The target was a bacterial thioredoxin family protein: MSGQALSSLDQLSQQLTQHPGLLLYFSTPQCNVCKVLRPKLEALFEEHYPEIKNCYVDTTVTPEISGQYSVFAVPTIILFLDGKEFVRKSRNFSPIELIEEVRRPWEIMHS

The starting binder was: DLERLLEILEDIERRFRQRFGDEEYSEMLRGYIEYLRENAESMSREKIIKFLKFILRFIKYYRKEFEQ

The predicted pose of the binder on its target:
Amino acid sequence: MSGQALSSLDQLSQQLTQHPGLLLYFSTPQCNVCKVLRPKLEALFEEHYPEIKNCYVDTTVTPEISGQYSVFAVPTIILFLDGKEFVRKSRNFSPIELIEEVRRPWEIMHS
Amino acid sequence: DLERLLEILEDIERRFRQRFGDEEYSEMLRGYIEYLRENAESMSREKIIKFLKFILRFIKYYRKEFEQ
Repeated sequence: MSGQALSSLDQLSQQLTQHPGLLLYFSTPQCNVCKVLRPKLEALFEEHYPEIKNCYVDTTVTPEISGQYSVFAVPTIILFLDGKEFVRKSRNFSPIELIEEVRRPWEIMHS
Repeated sequence: DLERLLEILEDIERRFRQRFGDEEYSEMLRGYIEYLRENAESMSREKIIKFLKFILRFIKYYRKEFEQ
């Protein structure tokens, strides 16, 4: 259910090669919006895209990943398809809208 | 000198926190500074410089946010 916490860039690279889709969620302990949004987003992705791997980054614990991807704000998500960044959203975004954005590219990958 | 750069970054964090409060920005910046302080000896010079550049861009990003 909860996304896998990542502790290094190497761990992220491994997950990107192991999974055809990966949702990377960036947060901090002080981000109250992140605490509310994360379970909603994880539940929606588990329902609609169970094969997309959910991963989690605490930017205060693993800042090297934030640095590599130039993530300045939380919450931020980056969705990877076939190991490549497909879309990123920061701060205020609609989880439902994100689910819809992913549908066509995901179907194409699996057709 | 890395230690001098870290002291400058800490001063920047303190001034931002005093002016804008201790929010998500200040916690993240303190985390980035501590990450370098704790890990620089095990990092290549190239990795240190790359991360310092990220911190500077992070600071620039939030200056624009707070000054609007």

Every structure and every effect on binding came from a model's prediction of the interface, and none was measured.

## Step 1: E24W/F51R

Binder E24, on helix 2, touched target C31 and V74, while F51, on helix 3, rested on target P63. The variant's predicted binding fell below that of the starting design, which remained the incumbent (the best design so far). The model could not place it reliably. Tryptophan may have been too bulky, or arginine too polar to cover a proline ring.

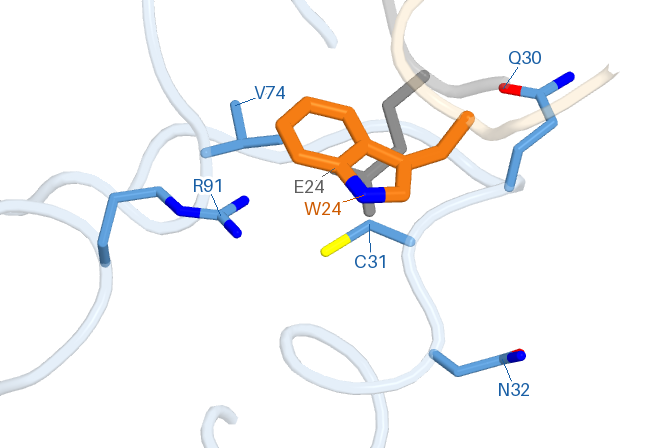
E24W, with the old side chain gray, the new one orange, and target residues including C31 and V74 blue. Only one of the repeated predictions is pictured each time, with dashes for its possible hydrogen bonds; some don't hold up in repeat predictions, and the text doesn't count them.

## Step 2: E24W/K50Y

The same edit beside target C31 and V74 was paired with one at helix 3's K50, which hydrogen-bonded to target Q68. Against the incumbent, E24W/K50Y was predicted to make a poorer binder. No dependable binding geometry emerged. The tryptophan was again a suspect, as was removing the lysine's hydrogen bond.

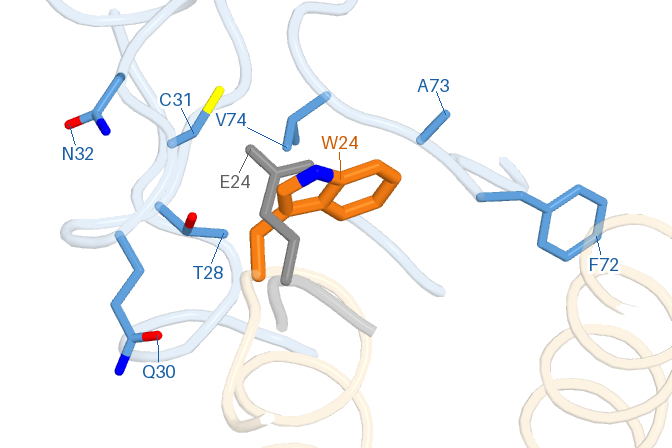
E24W among target Q30, C31, F72 and V74.

## Step 3: R57E/F58E

Binder R57 and F58, both on helix 3, lay against target F72. In the prediction, the change seemed to hurt badly. The binder's placement became uncertain, plausibly because two carboxylates would rather stay in water than cover an aromatic ring.

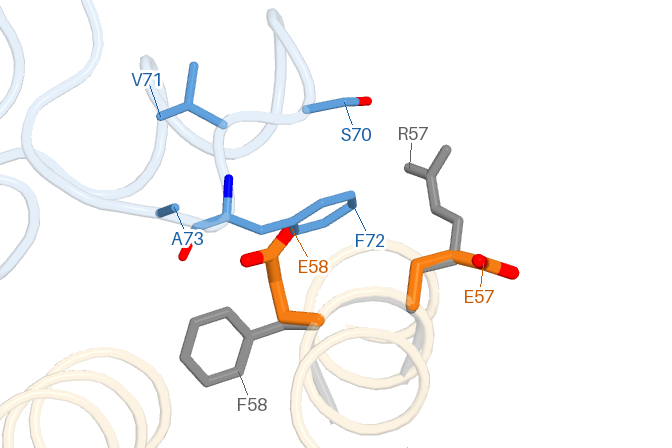
R57E/F58E laid onto the earlier design's pose, beside target S70, V71, F72 and A73.

## Step 4: E24K/K50R

These edits reversed the binder's charge next to target C31 and V74 and replaced the lysine bonded to target Q68. Checked in silico, the pair looked like a downgrade. It gave no trustworthy complex to inspect, though a lysine at position 24 may have suited the nonpolar patch poorly.

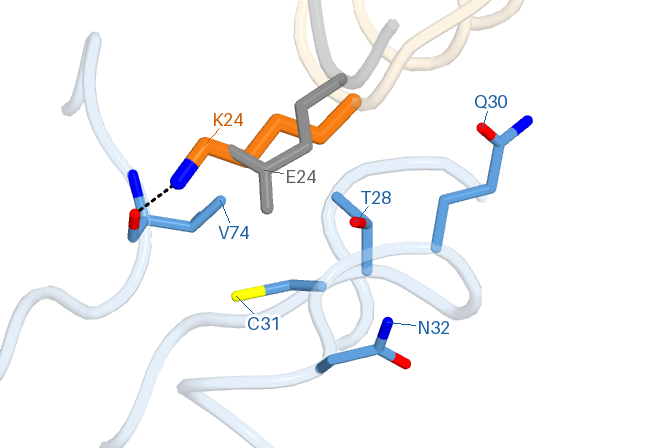
E24K near target Q30, C31 and V74.

## Step 5: G31A/Y61F

Binder G31, on helix 2, had no steady contact, while Y61, on helix 3, leaned on target F72. Computed against the incumbent, the outcome was strongly positive for binding, and both edits were carried forward.

The new A31 met target T60, F61 reached target A73 as well as F72, and binder Y35 gained packing against target E64. Alanine probably steadied the helix, as it usually does in place of glycine, while its methyl filled a small gap. Shedding the tyrosine hydroxyl may have let the ring settle on a nonpolar surface. Neither edit was tested alone, so the credit belonged to the pair.

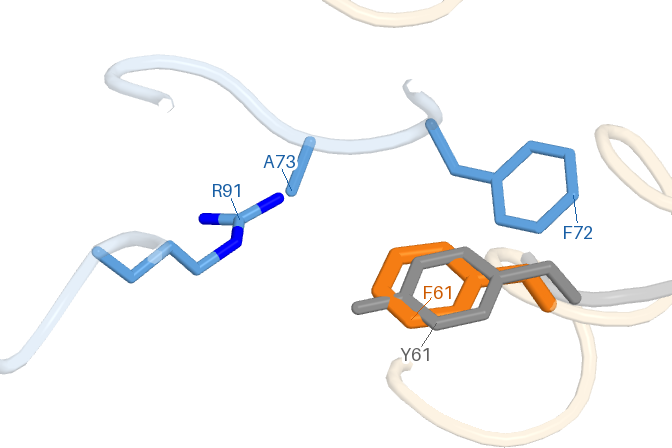
Y61F beside target F72, A73 and R91.

## Step 6: E24M/Y25L

In the new incumbent, E24 touched only target C31, and its helix 2 neighbour Y25 had no regular partner on the target. Scoring placed the variant's predicted binding above the incumbent's, and both edits were kept.

M24 spanned target Q30, C31 and V74, while L25 stayed off the interface. Binder F61 gained target R91, and binder Y62 lost its packing and backbone hydrogen bond with target F72. Flexible, uncharged methionine may have fitted where tryptophan and lysine did not, although each came with different companion edits.

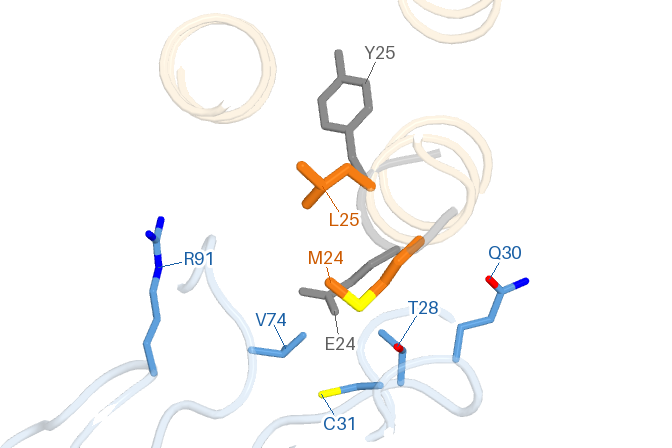
E24M/Y25L with target Q30, C31 and V74.

## Step 7: E3L/Y32F

Binder E3, on helix 1, lay outside the interface, and Y32, on helix 2, sat against target P63. When binding was modelled, the result was a loss relative to the incumbent. F32 kept P63 and added target S66, L3 made no contact, and binder E27 let go of target T60. The tyrosine hydroxyl may have been useful here, or leucine may have been unwelcome at position 3.

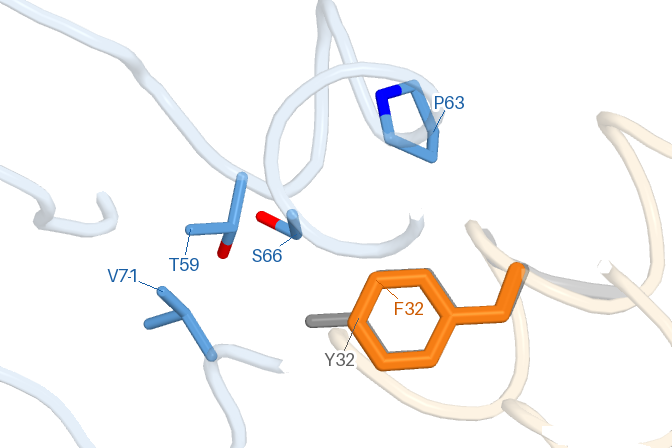
Y32F near target T59, P63, S66 and V71.

## Step 8: Y32F/E34K

The binder's tyrosine on target P63 was edited again, now with E34, a helix 2 residue without a steady target contact. The pair was predicted to leave the binder weaker than the incumbent. F32 again added target S66, K34 found no partner, and binder M24 lost target Q30. Two losses sharing Y32F suggested that this position preferred tyrosine, without proving it.

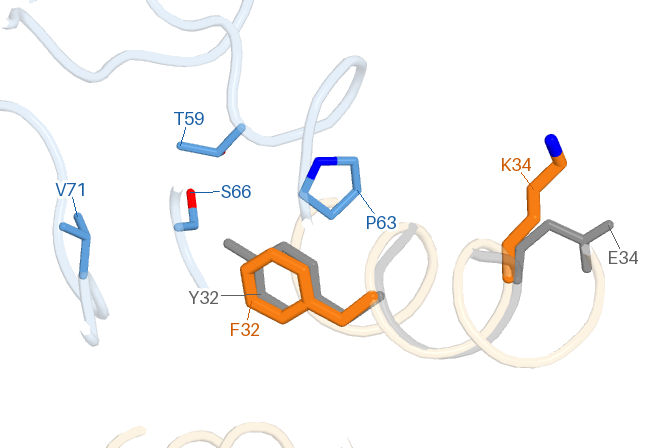
Y32F/E34K with target T59, P63, S66 and V71.

## Step 9: E3L/M28Q

Binder M28, on helix 2, lay against target T28 and V74, whereas E3 was clear of the target. The change seemed to hurt predicted binding. Q28 kept T28 and hydrogen-bonded to target T59 but lost V74, and L3 again stayed out of contact. The new bond probably did not repay the lost nonpolar packing, although E3L could also have contributed.

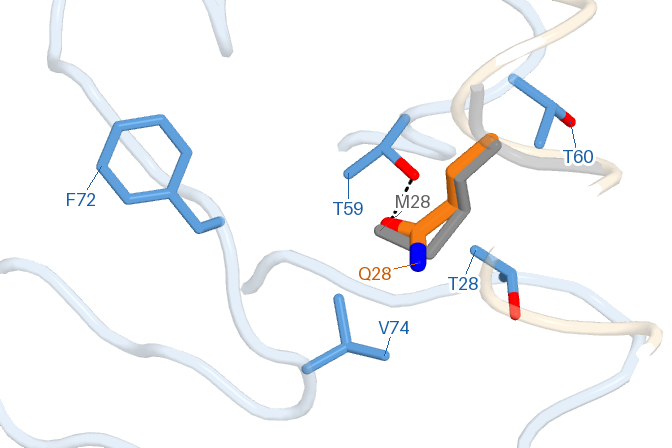
M28Q among target T28, T59 and V74.

## Step 10: F20Y/I48V

Neither binder F20, on helix 1, nor I48, on helix 3, touched the target consistently. In silico, the pair looked like a wash, and the incumbent stayed. Both new residues remained off the interface, while binder Y32 picked up target T59. These conservative edits were apparently tolerated.

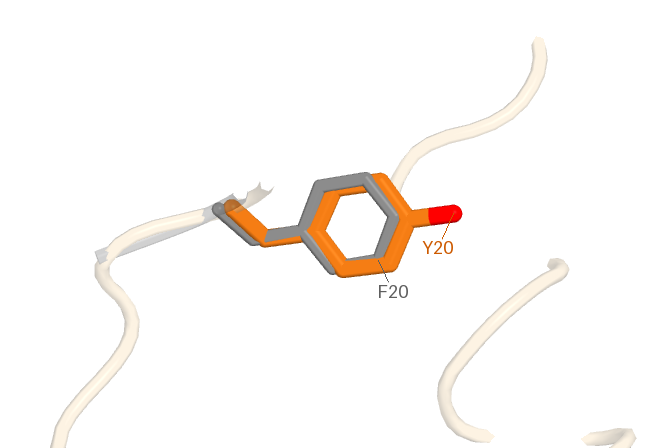
F20Y, with no target residue close enough to be drawn.

## Step 11: Q18E/E23L

Binder Q18, on helix 1, had no lasting target contact, and E23, on helix 2, only grazed target Q30. The computed outcome against the incumbent was negative for binding. Neither new residue engaged the target, and binder E27 slipped off target T60. The contacts at the edited positions did little to explain the loss.

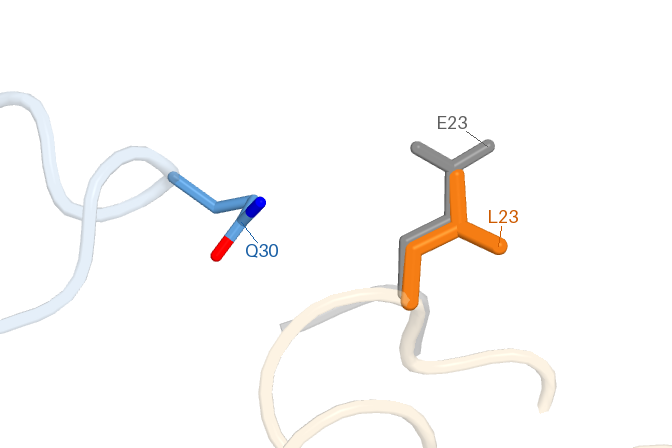
E23L near target Q30.

## Step 12: M28Q/F58Y

Binder M28 covered target T28 and V74, and F58 pressed on target F72. The prediction placed this variant far below the incumbent.

Q28 again traded V74 for a hydrogen bond to target T59, and Y58 stayed on F72. Binder Y62 regained its hold on F72, but E27 lost target T60 and F61 lost target A73. The larger drop than in step 9 pointed toward F58Y, whose hydroxyl may have been costly to bury.

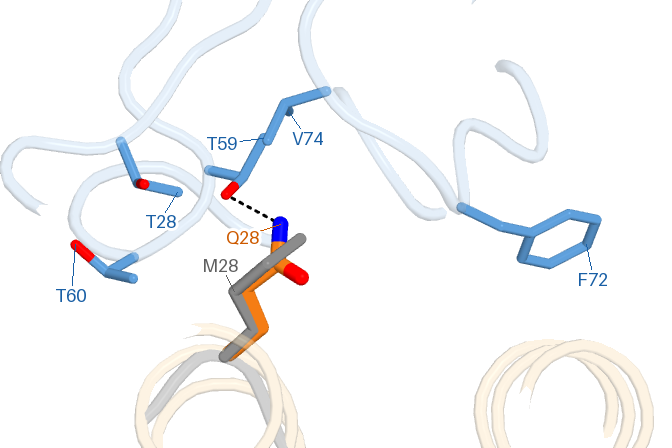
M28Q beside target T28, T59, F72 and V74.

## Step 13: F58Y/I59L

The edit to binder F58, against target F72, was joined by one at I59, a helix 3 neighbour outside the interface. Modelled binding showed a large loss relative to the incumbent. The model settled on no reliable arrangement, so contacts offered no explanation, but the recurrence of F58Y strengthened the case against it.

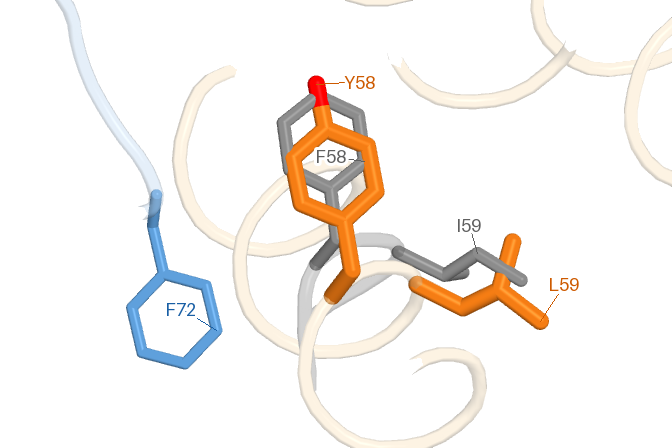
F58Y/I59L next to target F72.

## Step 14: K50Y/F58M

Binder K50 donated a hydrogen bond to target Q68, and F58 met target F72. Against the incumbent, K50Y/F58M was predicted to give a much poorer binder. Its position on the target was uncertain. Methionine may have been a poor substitute for a flat ring, and losing the lysine may have added to the cost.

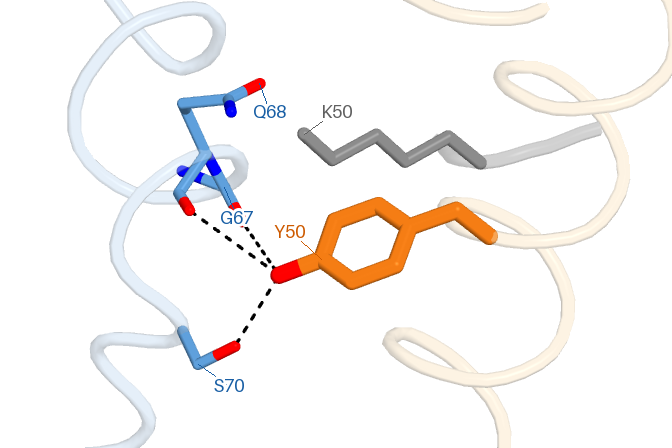
K50Y near target G67, Q68 and S70.

## Step 15: A31I/F58Y

Binder A31 was tucked against target T60, and F58 against target F72. In the model, the change seemed to hurt severely.

I31 reached target T59, T60 and P63, while Y58 stayed on F72 and hydrogen-bonded to its backbone. Helix 2's other contacts shifted: M24 exchanged target Q30 and C31 for A73, M28 added target T59 and V71, and E27 lost T60. Isoleucine may have wedged the helix out of place, though F58Y had already accompanied large losses without it. New contacts did not guarantee a better fit.

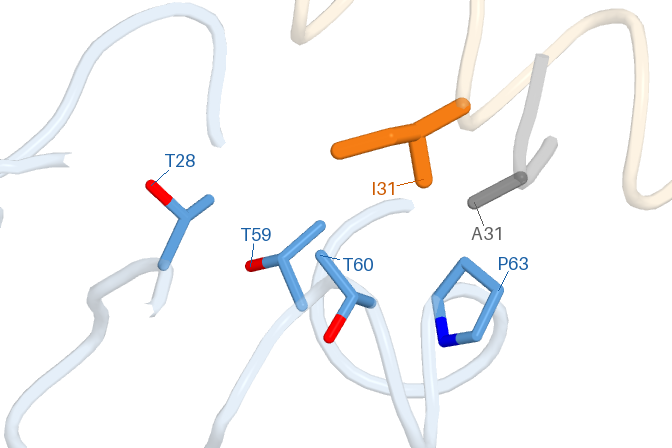
A31I among target T28, T59, T60 and P63.

## Step 16: E23A/F58L

Binder E23 brushed target Q30, and F58 lay on target F72. Checked computationally, the pair looked like a major downgrade. The variant could not be positioned with confidence. Since leucine is nonpolar too, the result suggested that position 58 needed phenylalanine's shape as well as its hydrophobicity.

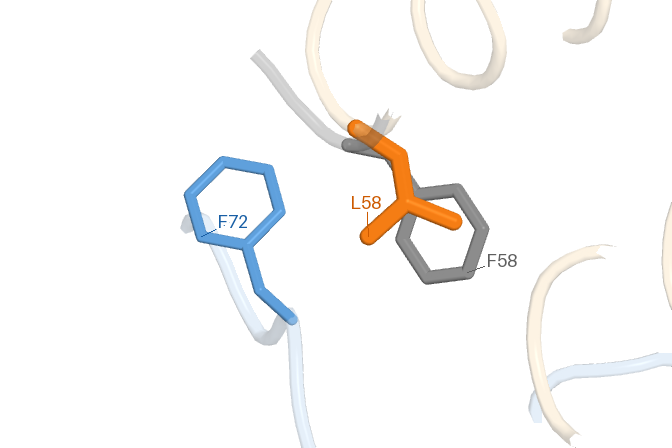
F58L beside target F72.

## The resulting design

The best design was the incumbent from step 6, carrying E24M/Y25L/G31A/Y61F. It had a confidently modelled interface and was predicted to bind far better than the start.

Its sequence was: DLERLLEILEDIERRFRQRFGDEMLSEMLRAYIEYLRENAESMSREKIIKFLKFILRFIKFYRKEFEQ

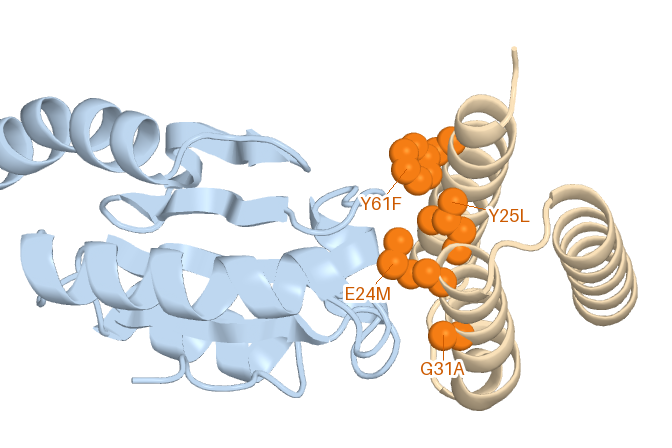
The whole final complex, with the target pale blue, the binder pale orange and the side chains that differ from the start as orange spheres.

## What this target wanted

The predictions favored a largely nonpolar face formed by helices 2 and 3. On helix 3, binder F54, R57, F58 and F61 gathered around target F72, while F51 covered target P63 and G67. Phenylalanine at 58 appeared especially important: every variant with glutamate, tyrosine, methionine or leucine there fared far worse, though each carried a second edit.

On helix 2, the favored set was flexible methionine at 24 and 28 around target V74, a small alanine at 31 against target T60, and tyrosines at 32 and 35 on target P63. Polar links completed the modelled interface, with hydrogen bonds from binder E27, K50 and R57 to target Q30, Q68 and S70, respectively, and a salt bridge from binder E65 to target R91.

With the caution that all edits came in pairs, the predictions argued most strongly against replacing F58. They also disfavored tryptophan or lysine at 24, glutamine at 28, a bulky branched residue at 31, removing the hydroxyl at 32, replacing K50, and placing arginine at 51 or glutamate at 57.